# Side-chain swaps in a minibinder designed against toxin YoeB

The starting design was a 94-residue minibinder that sat with its β-sheet against the toxin YoeB.

Target sequence: MIVLPLSFRLEKYLVKRGLKTKHQKQVKLLSQNLRHPGLHVERLEPKSLGFYSFRLDRQFRVIFVYLPEENAIQIVDITDHYQK

Starting binder sequence: MKPKLVKAELGNITLYVVKLNTGPDKPIYIVSLVKRSKDNENPPGSADDFTLEEIKNSPEEVVKKLASMNVEASEEEVKVLVEMLKKAVEKLEQ

Co-folded model of the target and the binder:
Amino acid sequence: MIVLPLSFRLEKYLVKRGLKTKHQKQVKLLSQNLRHPGLHVERLEPKSLGFYSFRLDRQFRVIFVYLPEENAIQIVDITDHYQK
Amino acid sequence: MKPKLVKAELGNITLYVVKLNTGPDKPIYIVSLVKRSKDNENPPGSADDFTLEEIKNSPEEVVKKLASMNVEASEEEVKVLVEMLKKAVEKLEQ
């Protein structure tokens, strides 16, 4: 399963907050096993949109879509749990 | 509406275009170039977010930006990737 490259916008977001290493670790787990217990993958509402999240740490979650026809994951956003 | 993906290959370079619909807002397109590497479980790649207008008005700039970041492409490869990008967006607009 391929995790597509992080968009430049999101790479800057991680660097600014010192989260690049944590993100790399979690993405490695994600590419190996979507059900890894450390990821805490959740399907987001409304479910018809196909968005999921995984835990980056206590404060941040990464939003992604699963693209089954290509066996690929596209990361689309990073959220601050305390701000939304 | 679920996200849609178009994938296209040029040698060892793969173009991915993902269209994201976020409700009433205009769709966002995430464009990625990925270069196959035998030595790396995470092959070199670059991506960024674009509006449809940015892609339609300046598709060469989109490809050049992505190619300059982490995926080297020849001038000829850039021209082909531009046409691949245009076709991918056309498919996603259907």
């Amino acid at each position: 399963m391929i995790v597509l490259p992080l968009s430049f916008r999101l790479e800057k977001y991680l660097v600014k907050r010192g989260l690049k290493t944590k993100h790399q670790k979690q993405v490695k787990l994600l590419s190996q096993n979507l059900r890894h217990p450390g990821l805490h993958v959740e399907r987001l509402e409304p479910k018809s949109l196909g968005f999921y999240s995984f835990r980056l740490d206590r404060q941040f979650r990464v939003i992604f879509v699963y693209l089954p026809e290509e066996n690929a994951i596209q990361i689309v956003d990073i959220t601050d749990h305390y701000q939304k | 509406m679920k996200p849609k993906l178009v994938k296209a290959e040029l040698g060892n370079i793969t173009l991915y275009v993902v269209k994201l619909n976020t409700g009433p807002d205009k769709p966002i397109y995430i464009v990625s170039l990925v270069k196959r590497s035998k030595d790396n479980e995470n092959p070199p790649g670059s991506a960024d977010d674009f509006t449809l207008e940015e892609i339609k008005n300046s598709p060469e700039e989109v490809v050049k930006k992505l190619a300059s970041m982490n995926v080297e492409a020849s001038e000829e490869e850039v021209k082909v990737l531009v046409e691949m990008l245009k076709k991918a967006v056309e498919k996603l607009e259907q």

All structures and outcomes described here were predicted computationally, and none was tested by experiment.

Binder Pro3, Leu5, Val18, Leu20 and Ile30 covered a surface formed by target Val65, Leu67, Gln74 and Val76, while binder Lys7 paired with target Glu70. Binder Tyr16, Ser32 and Val34 lay over target Leu4 and Pro5. The binder's fourth strand, through Ala47, Asp48 and Asp49, ran alongside target Pro5 to Arg9, and binder Met69 reached target Phe8. Each round altered the working design, meaning the best binder so far, and was judged against it.

## Round 1: leucine 20 to lysine

When the binder underwent the swap of leucine 20 to lysine, its complex with YoeB was predicted to form less readily. Leu20, on the second strand, had rested against target Val76. The lysine instead hydrogen-bonded to that residue's backbone and formed a salt bridge with target Asp77, but it also brought positive charge near target Arg9. Repulsion and the lost hydrophobic contact probably outweighed the new polar bonds, and the leucine stayed.

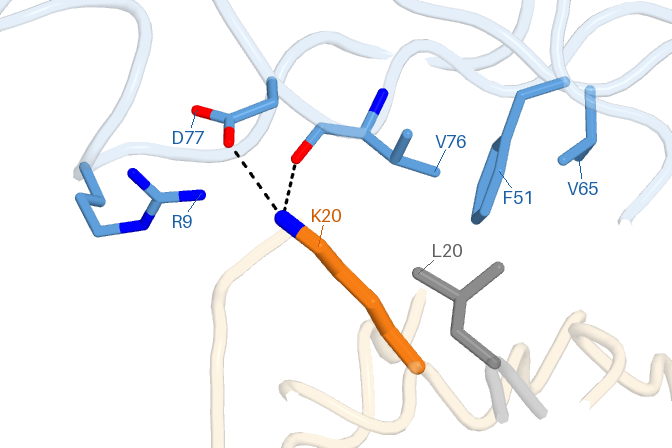
Leucine 20 to lysine, with the old side chain in gray, the new one in orange, and target residues including Arg9, Val76 and Asp77 in blue. Each close-up shows one of several predicted models, with close polar atoms joined by dashes; the description keeps to bonds found in a majority of the models.

## Round 2: proline 3 to arginine, lysine 7 to phenylalanine

In silico, swapping proline 3 to arginine and lysine 7 to phenylalanine lowered affinity for the target. The arginine, in the binder's N-terminal loop, still met target Val65. The phenylalanine, on the first strand, lay against target Glu70 but could not replace the salt bridge. A charge beside a hydrophobic patch or the loss of proline's rigidity may have been costly, though the swaps were not tested separately. Neither was kept.

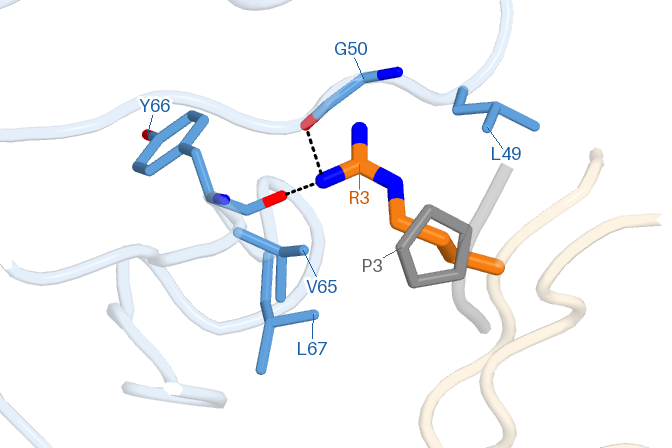
Proline 3 to arginine, with target Leu49, Val65 and Leu67.

## Round 3: lysine 7 to leucine

Changing lysine 7 to leucine kept predicted affinity about the same. The leucine touched target Glu70 without a salt bridge, and binder Asn40 gained contacts with the target's N-terminus, including a backbone hydrogen bond to target Val3. Either the bridge was worth little, as is common for exposed ion pairs, or those gains offset its loss. The working design retained Lys7.

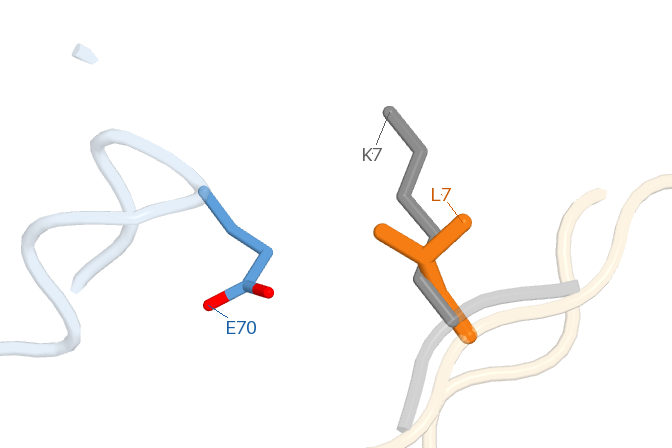
Lysine 7 to leucine, beside target Glu70.

## Round 4: proline 3 to leucine, valine 34 to tyrosine

Computed affinity after swapping proline 3 to leucine and valine 34 to tyrosine turned out lower. Binder Leu3 reached target Phe51 as well as Val65, while third-strand position 34 traded target Pro5 for Leu4. Elsewhere, binder Leu5 parted from target Glu70, and binder Val18 from target Gln74. The added bulk may have shifted the sheet, and the pair was discarded.

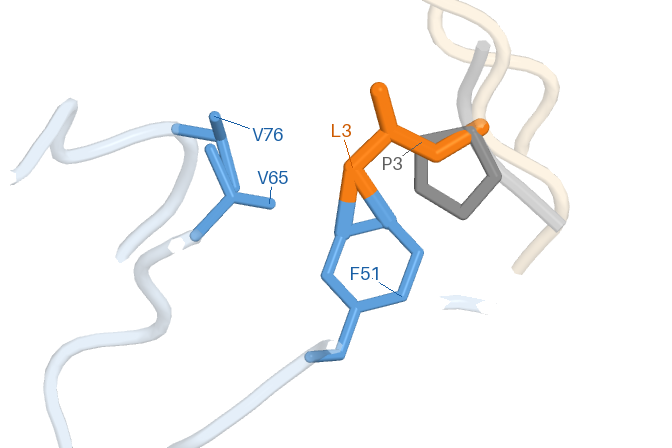
Proline 3 to leucine near target Phe51, Val65 and Val76, with the old binder superimposed on the new pose.

## Round 5: isoleucine 30 to histidine

The takeaway for isoleucine 30 to histidine was that modelled binding deteriorated. From the third strand, the isoleucine had spanned target Gln74 and Val76. The histidine hydrogen-bonded to target Gln74 and the backbone of target Pro5 but no longer reached Val76. Binder Lys7 also lost target Glu70, and binder Asp49 its hydrogen bond to target Ser7. As in round 1, polar bonds seemed a poor exchange for nonpolar cover on target Val76, and Ile30 remained.

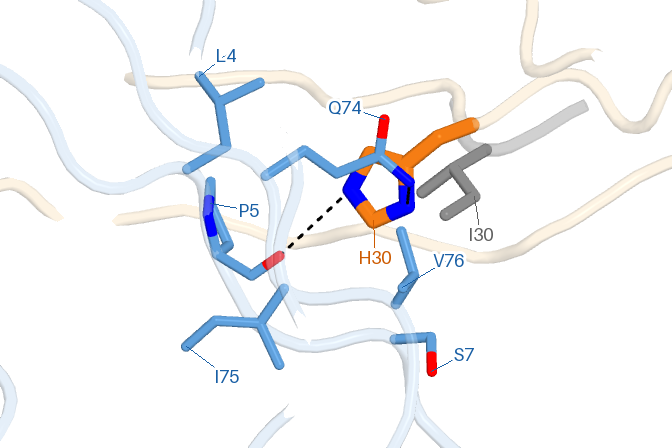
Isoleucine 30 to histidine, among target Pro5, Gln74 and Val76.

## Round 6: serine 32 to isoleucine

With serine 32 changed to isoleucine, the complex was expected to form less readily. Both side chains met target Pro5 from the third strand, so the larger one found no new partner, while binder Val18 lost touch with target Gln74. The site may have had room only for a small residue. The serine was retained.

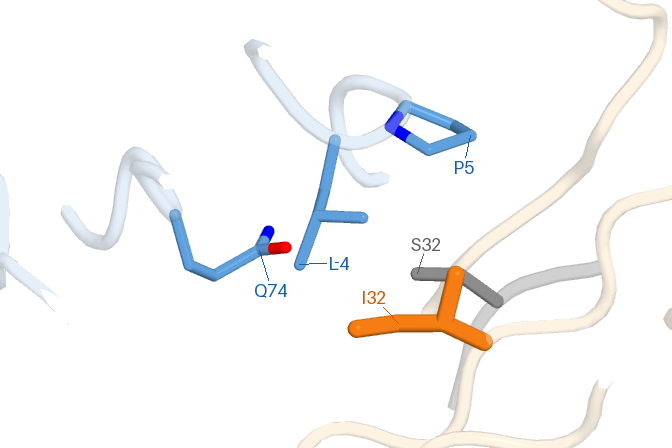
Serine 32 to isoleucine, with target Leu4, Pro5 and Gln74.

## Round 7: tyrosine 16 to arginine, leucine 20 to glutamine

In the calculations, swapping tyrosine 16 to arginine and leucine 20 to glutamine reduced affinity. On the second strand, the arginine preserved the contact with target Leu4 and added a salt bridge to target Glu70. The glutamine lay against target Phe51 instead of Val76, and binder Val18 again left target Gln74. Losing leucine's contact was a plausible cost, but so was losing the aromatic ring. Both swaps were dropped.

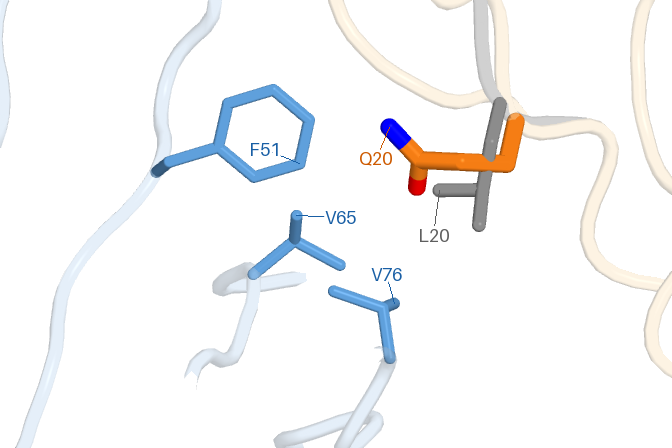
Leucine 20 to glutamine, facing target Phe51, Val65 and Val76.

## Round 8: valine 34 to leucine, alanine 47 to serine

The joint effect of valine 34 to leucine and alanine 47 to serine was to lower predicted affinity. Both positions still touched target Pro5, and the backbone hydrogen bond from position 47 to target Phe8 persisted. The contacts did not explain the decline, and neither swap was adopted.

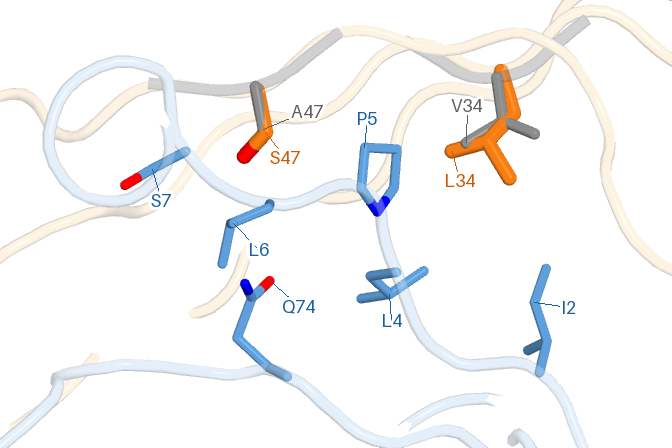
Valine 34 to leucine and alanine 47 to serine, around target Leu4, Pro5 and Ser7.

## Round 9: leucine 20 to aspartate, aspartate 48 to asparagine

Modelled affinity following leucine 20 to aspartate and aspartate 48 to asparagine came out far lower. Binder Asp20 placed a carboxylate against nonpolar target Val76, where shedding water would probably be expensive. Asn48 only grazed target Ser7 and Phe8, whereas the original aspartate had rested on Phe8, and binder Met69 lost that residue too. Both regions were disturbed, so neither swap alone could be blamed. The pair was rejected.

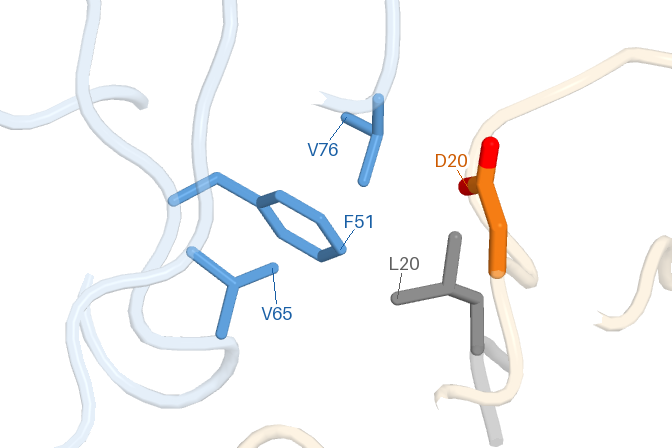
Leucine 20 to aspartate, with target Phe51, Val65 and Val76.

## Round 10: glutamate 41 to arginine, alanine 47 to glutamine

For glutamate 41 to arginine with alanine 47 to glutamine, the upshot was that predicted binding deteriorated sharply. Binder Glu41, in a loop, had merely brushed target Lys28, whereas Ala47 had sat against target Pro5 and shared a backbone hydrogen bond with target Phe8. The variant could not be placed reliably on YoeB, leaving its contacts unknown. Glutamine may have been too large for such a close backbone approach, although the charge reversal could also have contributed. Neither swap went forward.

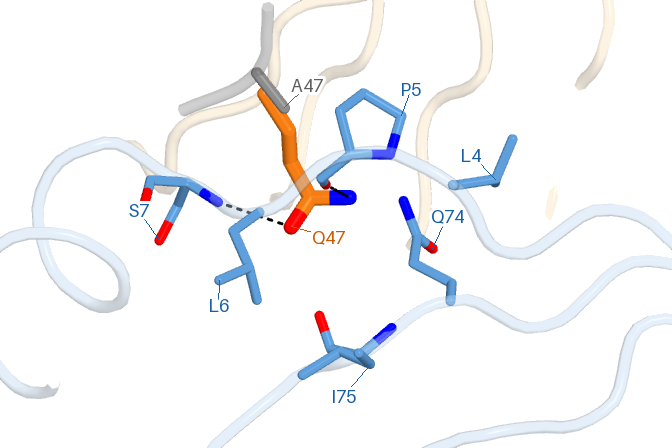
Alanine 47 to glutamine, with target Pro5, Leu6 and Ser7.

## Round 11: lysine 7 to aspartate, leucine 20 to tryptophan

After the swaps of lysine 7 to aspartate and leucine 20 to tryptophan, the complex was predicted to assemble less readily. The tryptophan kept target Val76 and added Phe51, but the aspartate replaced the salt bridge to target Glu70 with a meeting of negative charges. Binder Asn40 picked up the same contacts as in round 3. Repulsion, the bulky indole or both could have been responsible, and the working design stood.

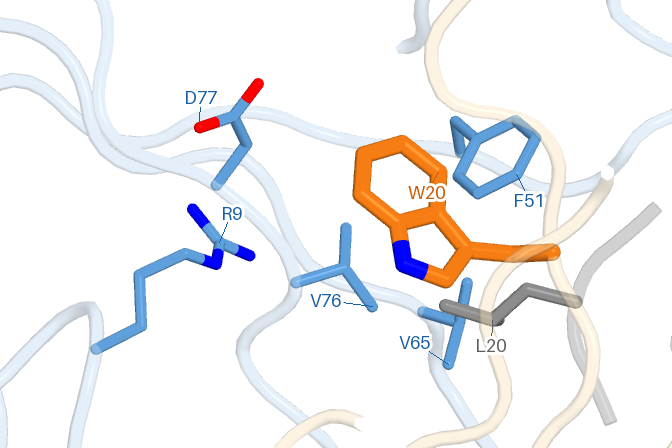
Leucine 20 to tryptophan, near target Arg9, Phe51 and Val76.

## Round 12: threonine 22 to isoleucine, valine 34 to glutamate

In silico, swapping threonine 22 to isoleucine and valine 34 to glutamate raised affinity for the target. Binder Thr22, in a loop, had lacked a consistent partner, and the isoleucine made glancing contact with target Phe51. The glutamate touched target Pro5 more lightly than the valine had. Extra hydrophobic surface near Phe51 may have helped, but these small changes neither explained the gain well nor singled out one swap. Both entered the working design.

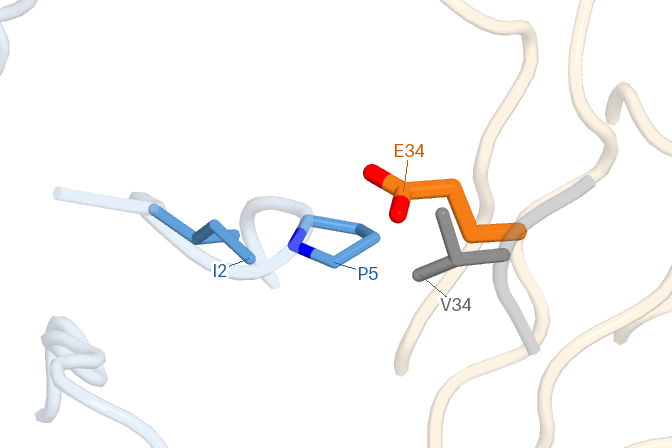
Valine 34 to glutamate, with target Ile2 and Pro5.

## Round 13: leucine 20 to valine

Shortening leucine 20 to valine increased this binder's predicted affinity. In the updated working design the leucine had met target Val65 and Val76, whereas the valine met Phe51 and Val76. Binder Ile22 also settled onto target Val76, binder Glu34 onto target Pro5, and binder Arg36 onto target Ile2. Valine is nonpolar and its β-branched shape suits strands, which may have let the sheet seat more snugly. The swap was carried forward.

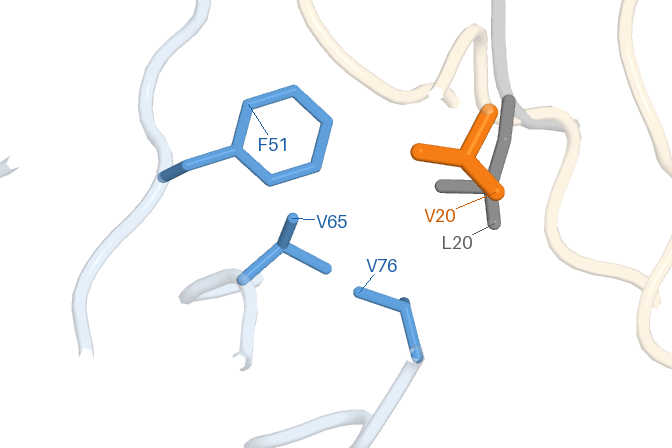
Leucine 20 to valine, facing target Phe51, Val65 and Val76.

## Round 14: leucine 5 to tyrosine, aspartate 48 to leucine

Computed affinity following leucine 5 to tyrosine and aspartate 48 to leucine proved lower. The first-strand tyrosine kept target Leu67 and Glu70 and added a hydrogen bond to the backbone of target Glu69. Binder Leu48 stayed on target Phe8 but lacked the hydrogen bond that the aspartate had by then formed with the backbone of target Arg9. That loss was a possible cause, though it was not isolated. Both swaps were set aside.

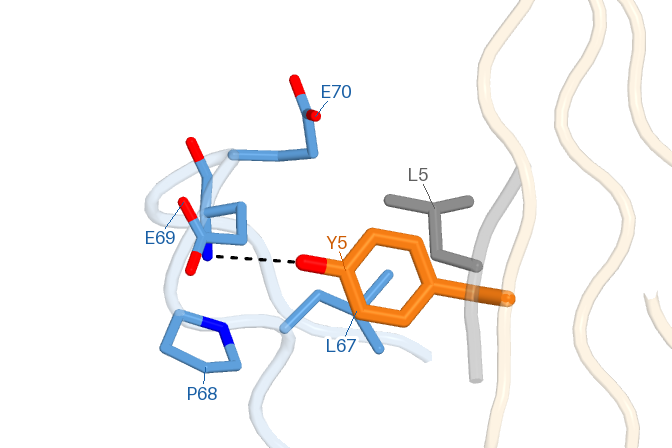
Leucine 5 to tyrosine, beside target Leu67, Glu69 and Glu70.

## Round 15: valine 20 to isoleucine

The takeaway for valine 20 to isoleucine was that modelled binding held roughly steady. The isoleucine added target Val65 to Phe51 and Val76, while binder Ile22 slipped off target Val76. Contact appeared to have been redistributed across one patch, suggesting that either β-branched hydrophobic residue suited the site. Val20 stayed.

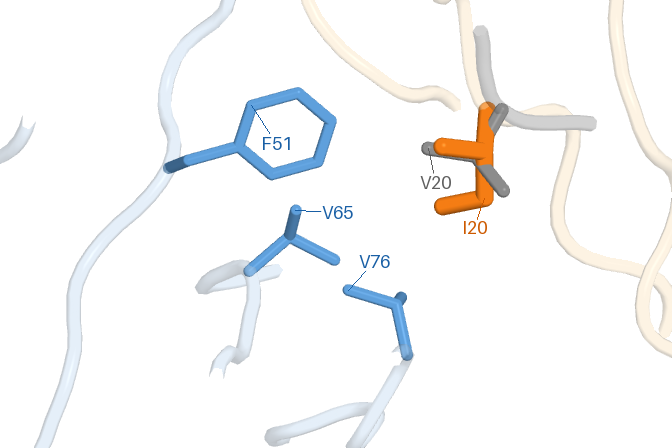
Valine 20 to isoleucine, with target Phe51, Val65 and Val76.

## Round 16: methionine 69 to arginine

With methionine 69 swapped to arginine, the complex was expected to form about as readily as before. From the binder's second helix, arginine still lay against target Phe8, its long side chain presumably standing in for methionine's. Binder Glu34, Arg36 and Asp48 lost their packing against target Pro5, Ile2 and Phe8, respectively, at no evident net cost. The methionine was kept.

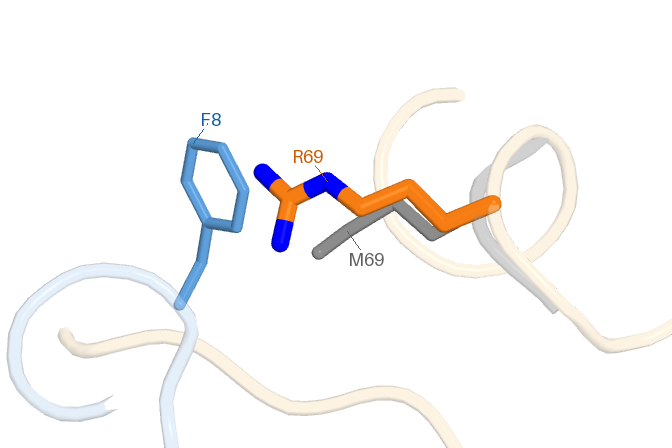
Methionine 69 to arginine, beside target Phe8.

## Round 17: tyrosine 16 to isoleucine

In the calculations, changing tyrosine 16 to isoleucine weakened affinity. Target Leu4 remained in contact, but binder Lys7 no longer lay against target Glu70, nor binder Arg36 against target Ile2. Rounds 15 and 16 had tolerated the latter loss, so the broad aromatic ring may have mattered more for covering target Leu4 or supporting binder Lys7. Tyr16 remained.

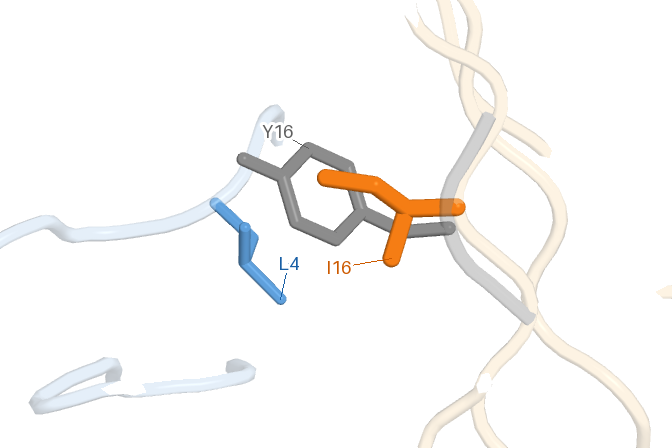
Tyrosine 16 to isoleucine, next to target Leu4.

## Round 18: asparagine 40 to proline, glutamate 41 to threonine

Predicted affinity after asparagine 40 to proline and glutamate 41 to threonine turned out essentially unchanged. Neither loop position held a lasting contact with YoeB before or after, which probably accounted for the tolerance. Only the contact between binder Arg36 and target Ile2 disappeared. The swaps were not adopted.

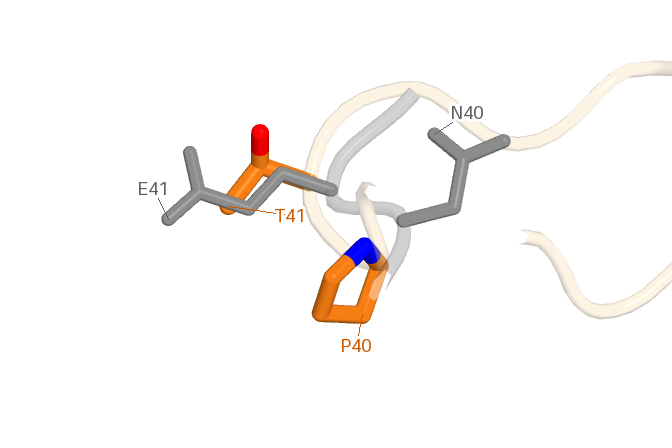
Asparagine 40 to proline and glutamate 41 to threonine, with no target residue near enough to show.

## The final design

The best design overall came from round 13 and combined threonine 22 to isoleucine, valine 34 to glutamate and leucine 20 to valine. It was predicted to bind far better than the starting design, and its interface was modelled with confidence.

Final binder sequence: MKPKLVKAELGNITLYVVKVNIGPDKPIYIVSLEKRSKDNENPPGSADDFTLEEIKNSPEEVVKKLASMNVEASEEEVKVLVEMLKKAVEKLEQ

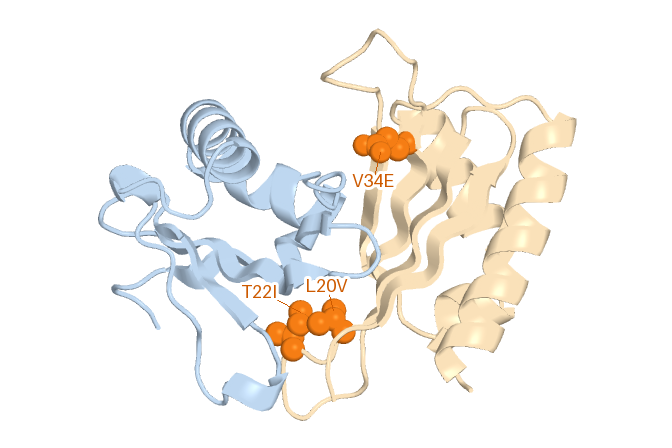
The whole final complex, with YoeB in pale blue, the binder in pale orange and the side chains that differ from the start as orange spheres.

## What YoeB wants from a binder

The predictions favored compact hydrophobic cover over target Val76 and Phe51. Valine or isoleucine served best at binder position 20, flanked by Ile30 and Ile22, although the gain from Ile22 could not be separated from that of Glu34.

Along target Leu4 to Arg9, they favored aromatic tyrosine at binder position 16 and small serine at 32. Paired swaps suggested, less firmly, keeping binder Ala47 small where the backbones met and Asp48 available for hydrogen bonding. Binder Asp49, bonded to target Ser7 and Arg9, was never varied. There was latitude for leucine at binder position 7, arginine at 69, and proline with threonine at 40 and 41.

The predictions disfavored charged or polar residues at binder positions 20 and 30, even when these made new hydrogen bonds or salt bridges, as well as added bulk at 32. On the weaker evidence of paired swaps, they also argued against enlarging binder position 47, replacing binder Pro3 or setting a negative charge beside target Glu70.